Interviewer: The target is a UPF0175 family protein from Cyanobacteriota: MSVIISDEILQAAQISESELKREIAILLFQQKKLDLRKARELAGLPLIEFQRELAHRGIAIYEDVTSFQTEVENLKAWGDL

The starting antibody Fv, with its heavy chain (HC) and light chain (LC) each numbered sequentially, is: VH: EVQLQQSGAELVRPGALVKLSCKASGFSITDHSIHWVKQRPEQGLELIGWINPKKGIIIYDPKFQDKASITADTSSNTAYLQLSSLTSEDTAVYYCARGANQYLDYWGQGTTLTVSS VL: DIKMTQSPSSMSASLGESVTITCKASRDIYRDLSWYQQKPWKSPKTLIYYANYLADGVPSRFSGSGSGQDYSLTISSLESDDTATYYCLQTSDLPLTFGSGTKLELK

Structure prediction before any mutation:
């Protein structure tokens, strides 16, 4: 089951599809309805960019860390963190 | 301009040891991981492993853990791949590549290694 | 280990056609997938990262898509210069694994 938002509504709100997906992803992450990996997938952002977006809004991500520690360690091994 | 310049072709005997080099220019290897990729003749790509020189982290694919040794010398901006106990299965082209944001963004020209009795 | 199933293994297409190459992961890789082009006797060249971001200097006729386990590379308006082998790479989990490659030839 999918949710469809018309072009008319997007145009009226002056928001792109990608911007809307990003806002929804951040909301669902804040509400703990999506974990970090699913939230960044919905947002269409790599982990680093998604973390920057969360930091810009003052949203912490390290309090529930067990399932994403592997992702963070991989980024550290690449030199991205 | 980012470049990875690899050492020249090697012809070696079975059982020998070889050390391949990958010299970076246009960036410091302390700012990026350096990855090594194997390609046997007319075969696909296999990741061997990589090094993060800044943090001293070295990761190997388990298939290469007893075959390969990856090091880096930050003063010469060069990464190295050492292969030991060479056999004909090690005959391949070896690439180095720069890691960025969980992908490989620049590739060296490759070094051909031939292991021949 | 995450297995990457790449298809087709080879294909032929005509100039100006559009082709699609697929990679399927054995589990979710969360868009941590990149695409590489390797022309005969050359080193690989990066095309796409994070499933659909175009690397610098890559023509817009290359595009990537996908999420979860299923990913594609589409090449529109094929040119003779597109004769190459194409590889995907997953970087979601260790060990990092390449697809087996797709050899594309122009008729």

Designer: Every structure and outcome here comes from computer prediction, not measurement.

Interviewer: Is HC S33Y with LC Y50Q worth synthesizing for tighter binding?

Designer: No, it is predicted to bind worse. These swaps enlarge a CDR-H1 side chain and remove a CDR-L2 ring, but neither parent nor variant is placed reliably on the target, so contacts can't explain the drop.

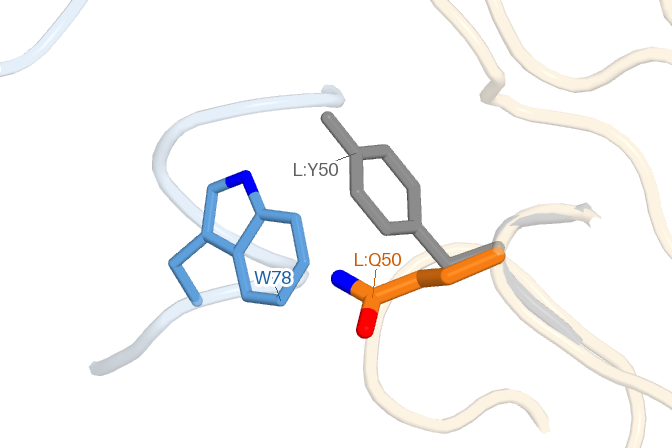
LC Y50Q near target W78, with the old binder overlaid on the new pose; old side chains are gray, new ones orange and target residues blue. Throughout, dashed lines are the polar contacts of just the one model drawn; the text follows the consensus of the predictions, so the two can differ.

Interviewer: How would HC I57L change the interaction?

Designer: It likely wouldn't. The leucine is a similar hydrophobic residue and finds no consistent contact from CDR-H2. The parent stays.

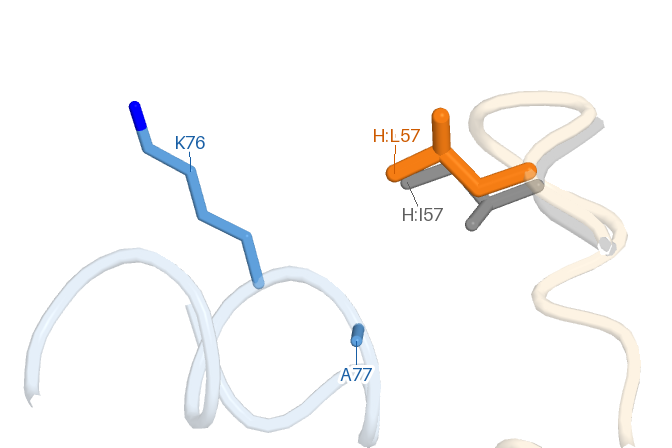
HC I57L with target K76 and A77.

Interviewer: I'm thinking about HC K55R. Worth it?

Designer: Probably, yes. A gain is predicted, and this becomes the parent. Where the placement was uncertain, the CDR-H2 arginine now rests against target K76 and hydrogen-bonds to the backbone of target L81. That bond and packing may outweigh the repulsion from K76.

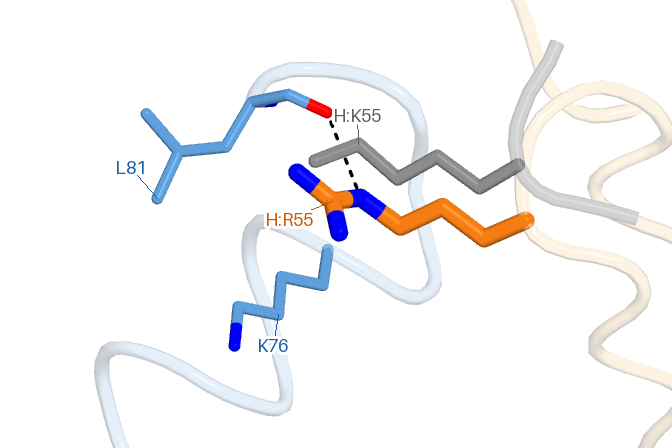
HC K55R with target K76 and L81.

Interviewer: Is HC G99Q worth making?

Designer: No, predicted binding is far worse. The CDR-H3 glycine only grazes target W78, and with glutamine there is no dependable binding mode. The loop may need glycine's small size or flexibility.

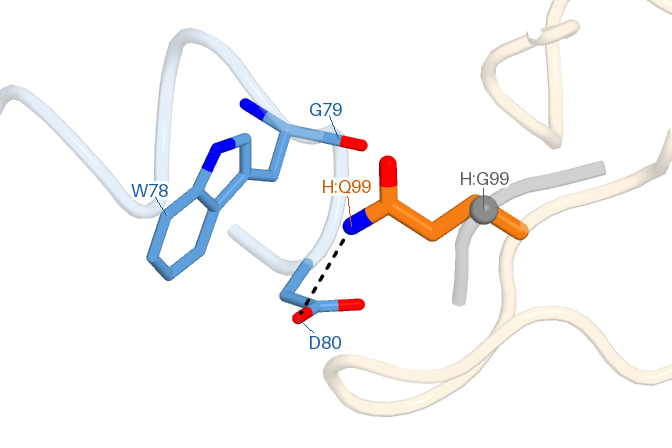
HC G99Q with target W78, G79 and D80.

Interviewer: What would LC Y30L with LC R31Y do?

Designer: They are predicted to weaken binding. In CDR-L1, Y30 lies against target R37 and K38, its backbone bonding to target R40, while R31 leans on target E41 and G44. The variant has no settled position, and either swap could be responsible.

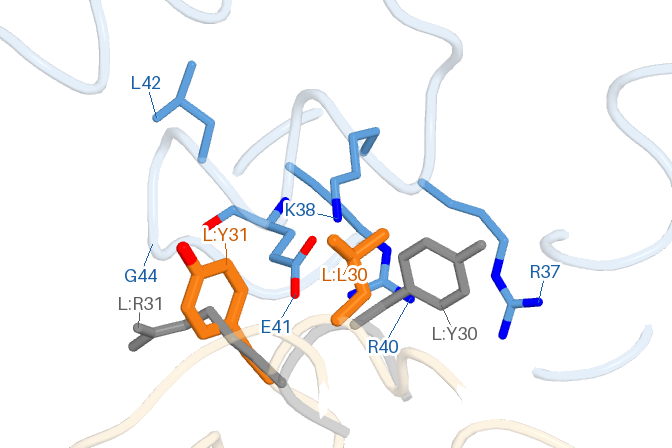
LC Y30L and R31Y overlaid on the parent's pose, with target R37, K38, R40, E41, L42 and G44.

Interviewer: And LC S92G, worth it?

Designer: Not for binding; no change is expected. This CDR-L3 serine hydrogen-bonds to target R37 through its backbone and side chain. Glycine keeps the backbone bond, so the hydroxyl seems dispensable. The parent stays.

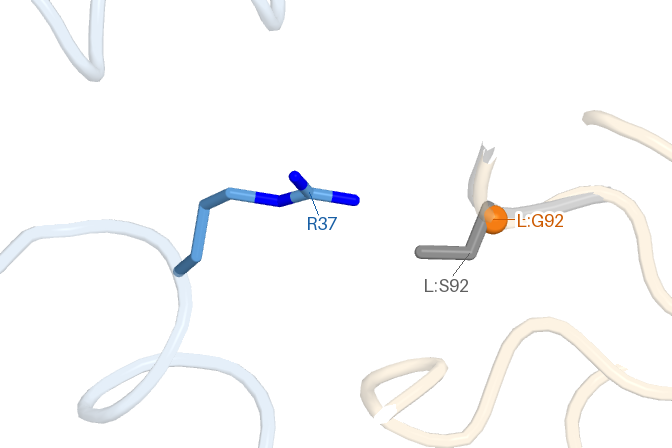
LC S92G with target R37.

Interviewer: Would LC Y30D be worth synthesizing?

Designer: No, it is predicted to bind far worse. Aspartate might seem a match for target R37 and K38, but the model can no longer place the binder with confidence. The tyrosine's broad packing surface probably matters more than an opposite charge.

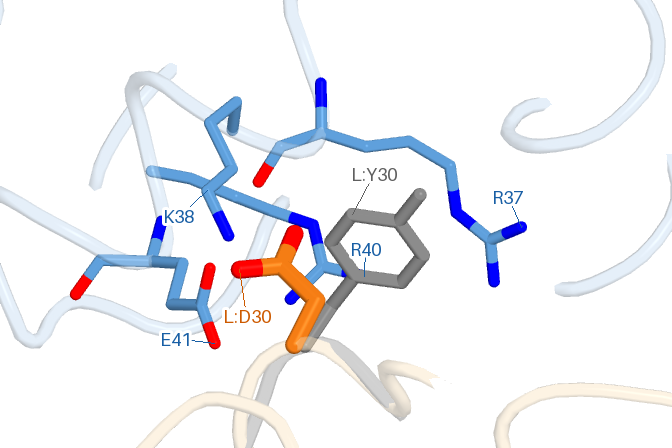
LC Y30D overlaid on the parent's pose, with target R37, K38, R40 and E41.

Interviewer: How would HC S33I affect things?

Designer: It would weaken predicted binding greatly. The serine nestles against target W78, hydrogen-bonding to its backbone through both main chain and hydroxyl. With isoleucine the placement turns uncertain. A small polar residue seems to suit this spot, consistent with the earlier variant carrying tyrosine.

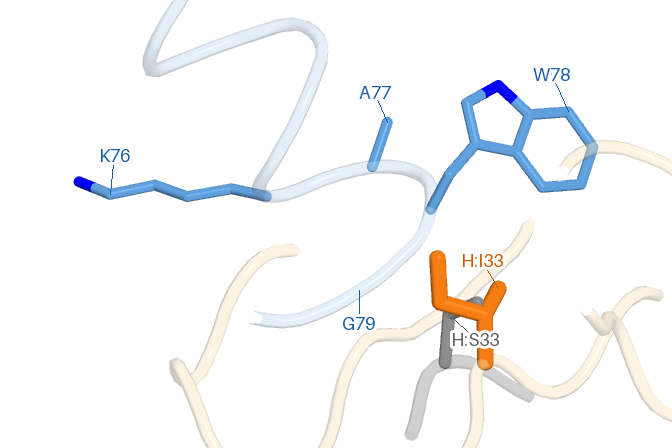
HC S33I with target K76, A77, W78 and G79.

Interviewer: What about HC R55K with LC Y50I?

Designer: Probably not worthwhile; a steep fall is predicted, with no reliable pose. This undoes the arginine that helped earlier and removes a ring that covers target G44, L45 and P46 and hydrogen-bonds to target R40 and the L45 backbone. I can't apportion the loss.

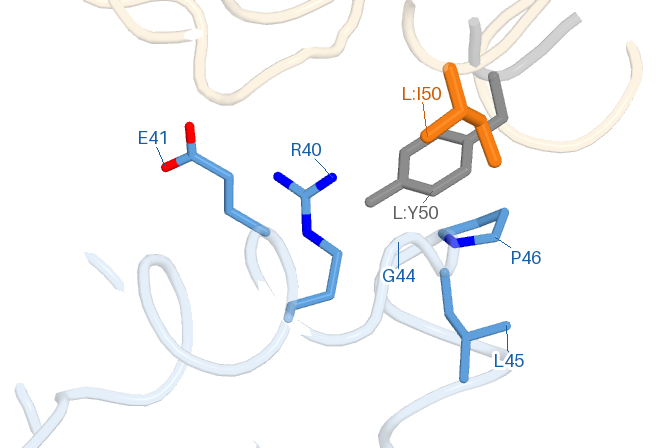
LC Y50I with target R40, E41, G44, L45 and P46.

Interviewer: Is HC Y103F worth making?

Designer: Probably not; predicted binding looks unchanged. Either ring merely brushes target W78 from CDR-H3, so the hydroxyl appears to add little.

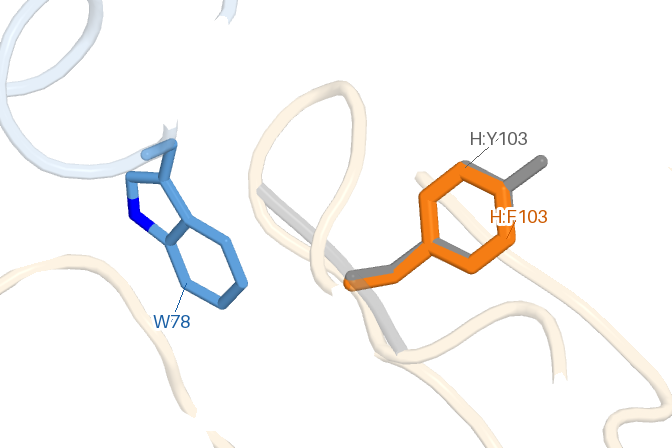
HC Y103F with target W78.

Interviewer: How would HC Y103S with LC Y50F change the interaction?

Designer: They are predicted to strengthen it, and both carry forward. LC F50 gives up the tyrosine's hydrogen bonds but still covers target G44, L45 and P46, while HC S103 stays marginal to target W78. HC Q102 gains packing with target L75 and a backbone bond to target D80, though HC I57 loses touch with target K76. CDR-H3 may be settling differently, but neither swap can be credited alone.

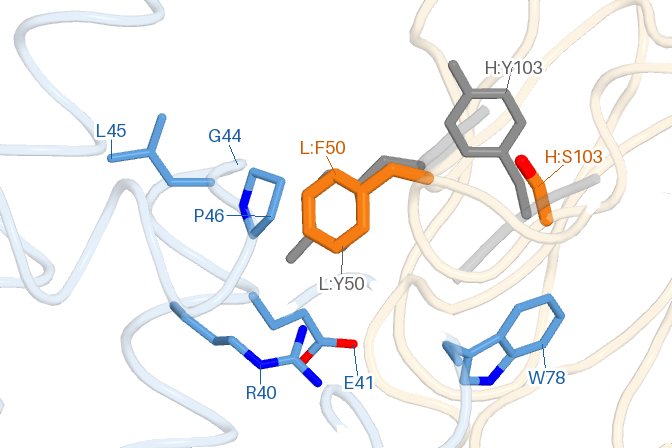
LC Y50F and HC Y103S with target R40, E41, G44, L45, P46 and W78.

Interviewer: I'm considering LC Y30H with LC D32E. Worth it?

Designer: Probably not; a large drop is predicted. Histidine keeps touching target R37 and hydrogen-bonds to target E41, but loses the contacts with target K38 and R40. Glutamate retains the aspartate's salt bridges to target R37 and R40, and still lies near acidic target E71. LC D28 also ends up near target E41, another like-charge pairing. Lost packing and repulsion could both contribute.

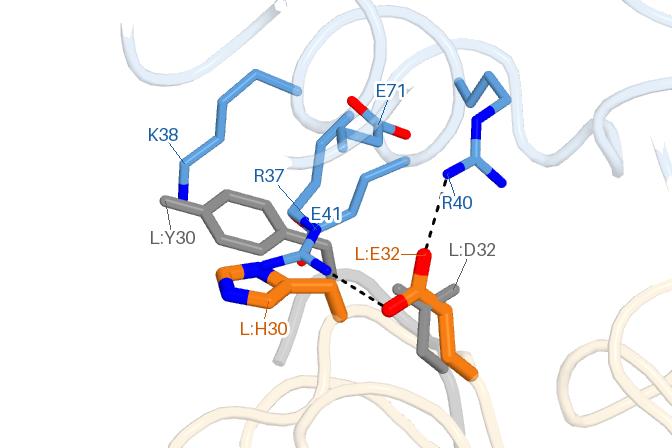
LC Y30H and D32E with target R37, K38, R40, E41 and E71.

Interviewer: Is HC I57R worth synthesizing?

Designer: No, it is expected to bind worse. Arginine forms a salt bridge with target E73 but gives up the isoleucine's packing against target A77. The ion pair apparently doesn't repay that hydrophobic contact.

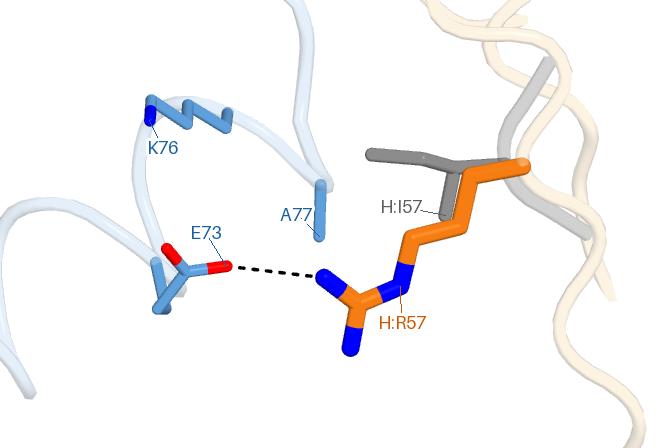
HC I57R with target E73, K76 and A77.

Interviewer: What would LC Y53R do?

Designer: It is predicted to strengthen binding, and becomes the parent. The CDR-L2 tyrosine touches target P46 and hydrogen-bonds to the target G44 backbone. Arginine trades that bond for a salt bridge with target E49 while keeping the P46 contact, so the charge may pay off because packing survives. HC W50 also gains contact with target A77, and LC Y30 with target E41.

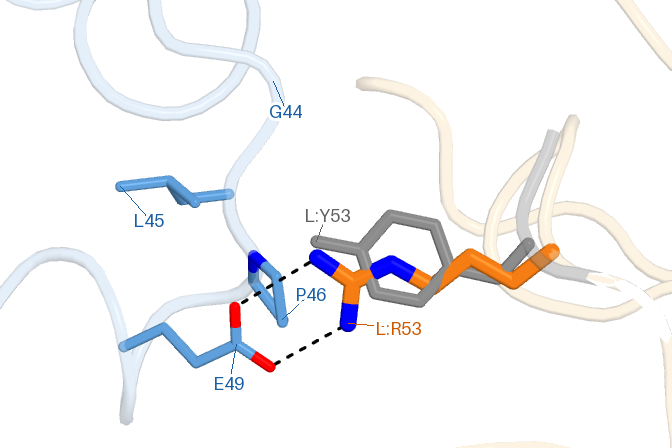
LC Y53R with target G44, L45, P46 and E49.

Interviewer: And LC L96D, worth it?

Designer: Probably, yes. A gain is predicted, and the swap is kept. The CDR-L3 leucine presses against target W78, whereas aspartate hardly reaches it, and LC T91 gains a backbone hydrogen bond to target N74. The loop may seat better, but the contacts don't fully explain why losing hydrophobic packing helps.

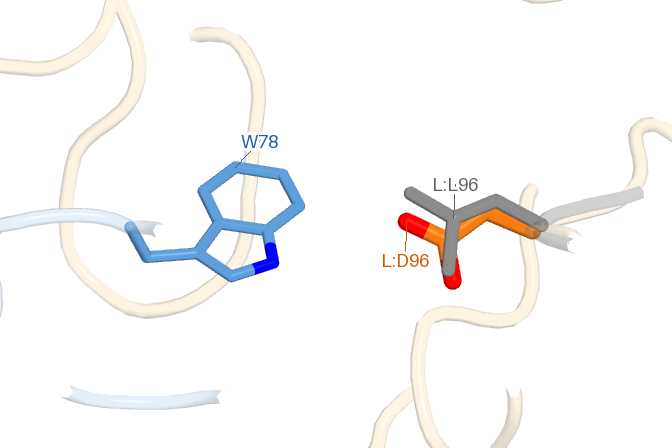
LC L96D with target W78.

Interviewer: Is HC I59F worth making?

Designer: No, it is predicted to bind far worse. Isoleucine just skims target A77, and phenylalanine holds no stable contact. HC W50 loses its hydrogen bond to the A77 backbone, while HC N52 bonds there instead and packs against it. The ring may disturb its CDR-H2 neighbours.

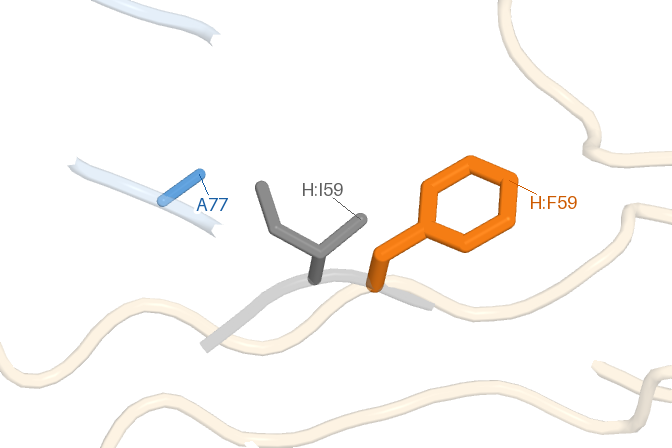
HC I59F with target A77.

Interviewer: How would LC S92I change the interaction?

Designer: It would sharply weaken predicted binding. Isoleucine touches target R37 but loses the hydrogen bonds to it. Since glycine is tolerated, the likely problem is branched bulk disrupting the backbone bond.

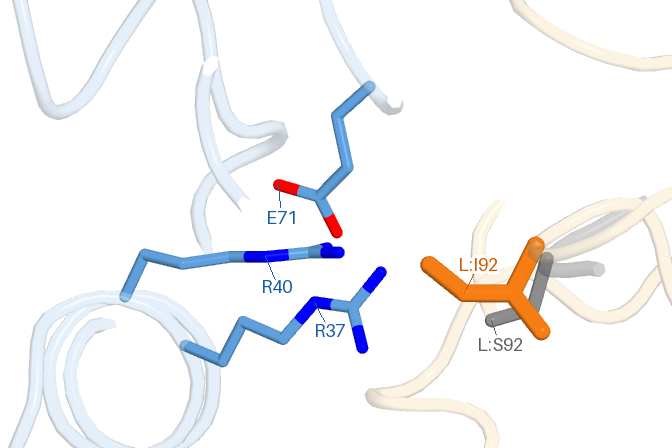
LC S92I with target R37, R40 and E71.

Interviewer: Which design comes out best?

Designer: The one carrying HC K55R and Y103S with LC Y50F, Y53R and L96D. It has a confidently modelled interface and is predicted to bind far better than the start: VH: EVQLQQSGAELVRPGALVKLSCKASGFSITDHSIHWVKQRPEQGLELIGWINPKRGIIIYDPKFQDKASITADTSSNTAYLQLSSLTSEDTAVYYCARGANQSLDYWGQGTTLTVSS VL: DIKMTQSPSSMSASLGESVTITCKASRDIYRDLSWYQQKPWKSPKTLIYFANRLADGVPSRFSGSGSGQDYSLTISSLESDDTATYYCLQTSDLPDTFGSGTKLELK

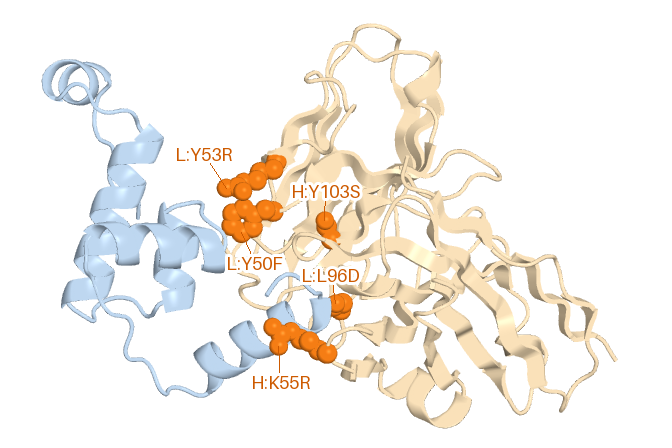
The final complex, with the target pale blue, the binder pale orange and side chains that differ from the start as orange spheres.

Interviewer: So what does this target want from a binder?

Designer: The predictions favor gripping two regions. At the target's C-terminal end, W78 is surrounded by HC S33, H35, Q102 and L104 and LC T91. Keep HC 33 small and polar, and HC 99 glycine. In CDR-H2, W50, N52 and R55 bond to the target backbone, with arginine preferred over lysine at 55 and hydrophobic I57 covering target K76 and A77.

Along target R37 to E49, the predictions favor tyrosine at LC 30, an aromatic ring at LC 50 and arginine at LC 53. Acidic LC D28, D32 and D93 pair with target K38, R40 and R37, respectively. LC 92 should stay small, and aspartate beats leucine at LC 96.

Avoid added bulk at HC 33, 59 and 99 or LC 92, and avoid trading packing for charge at LC 30 or HC 57.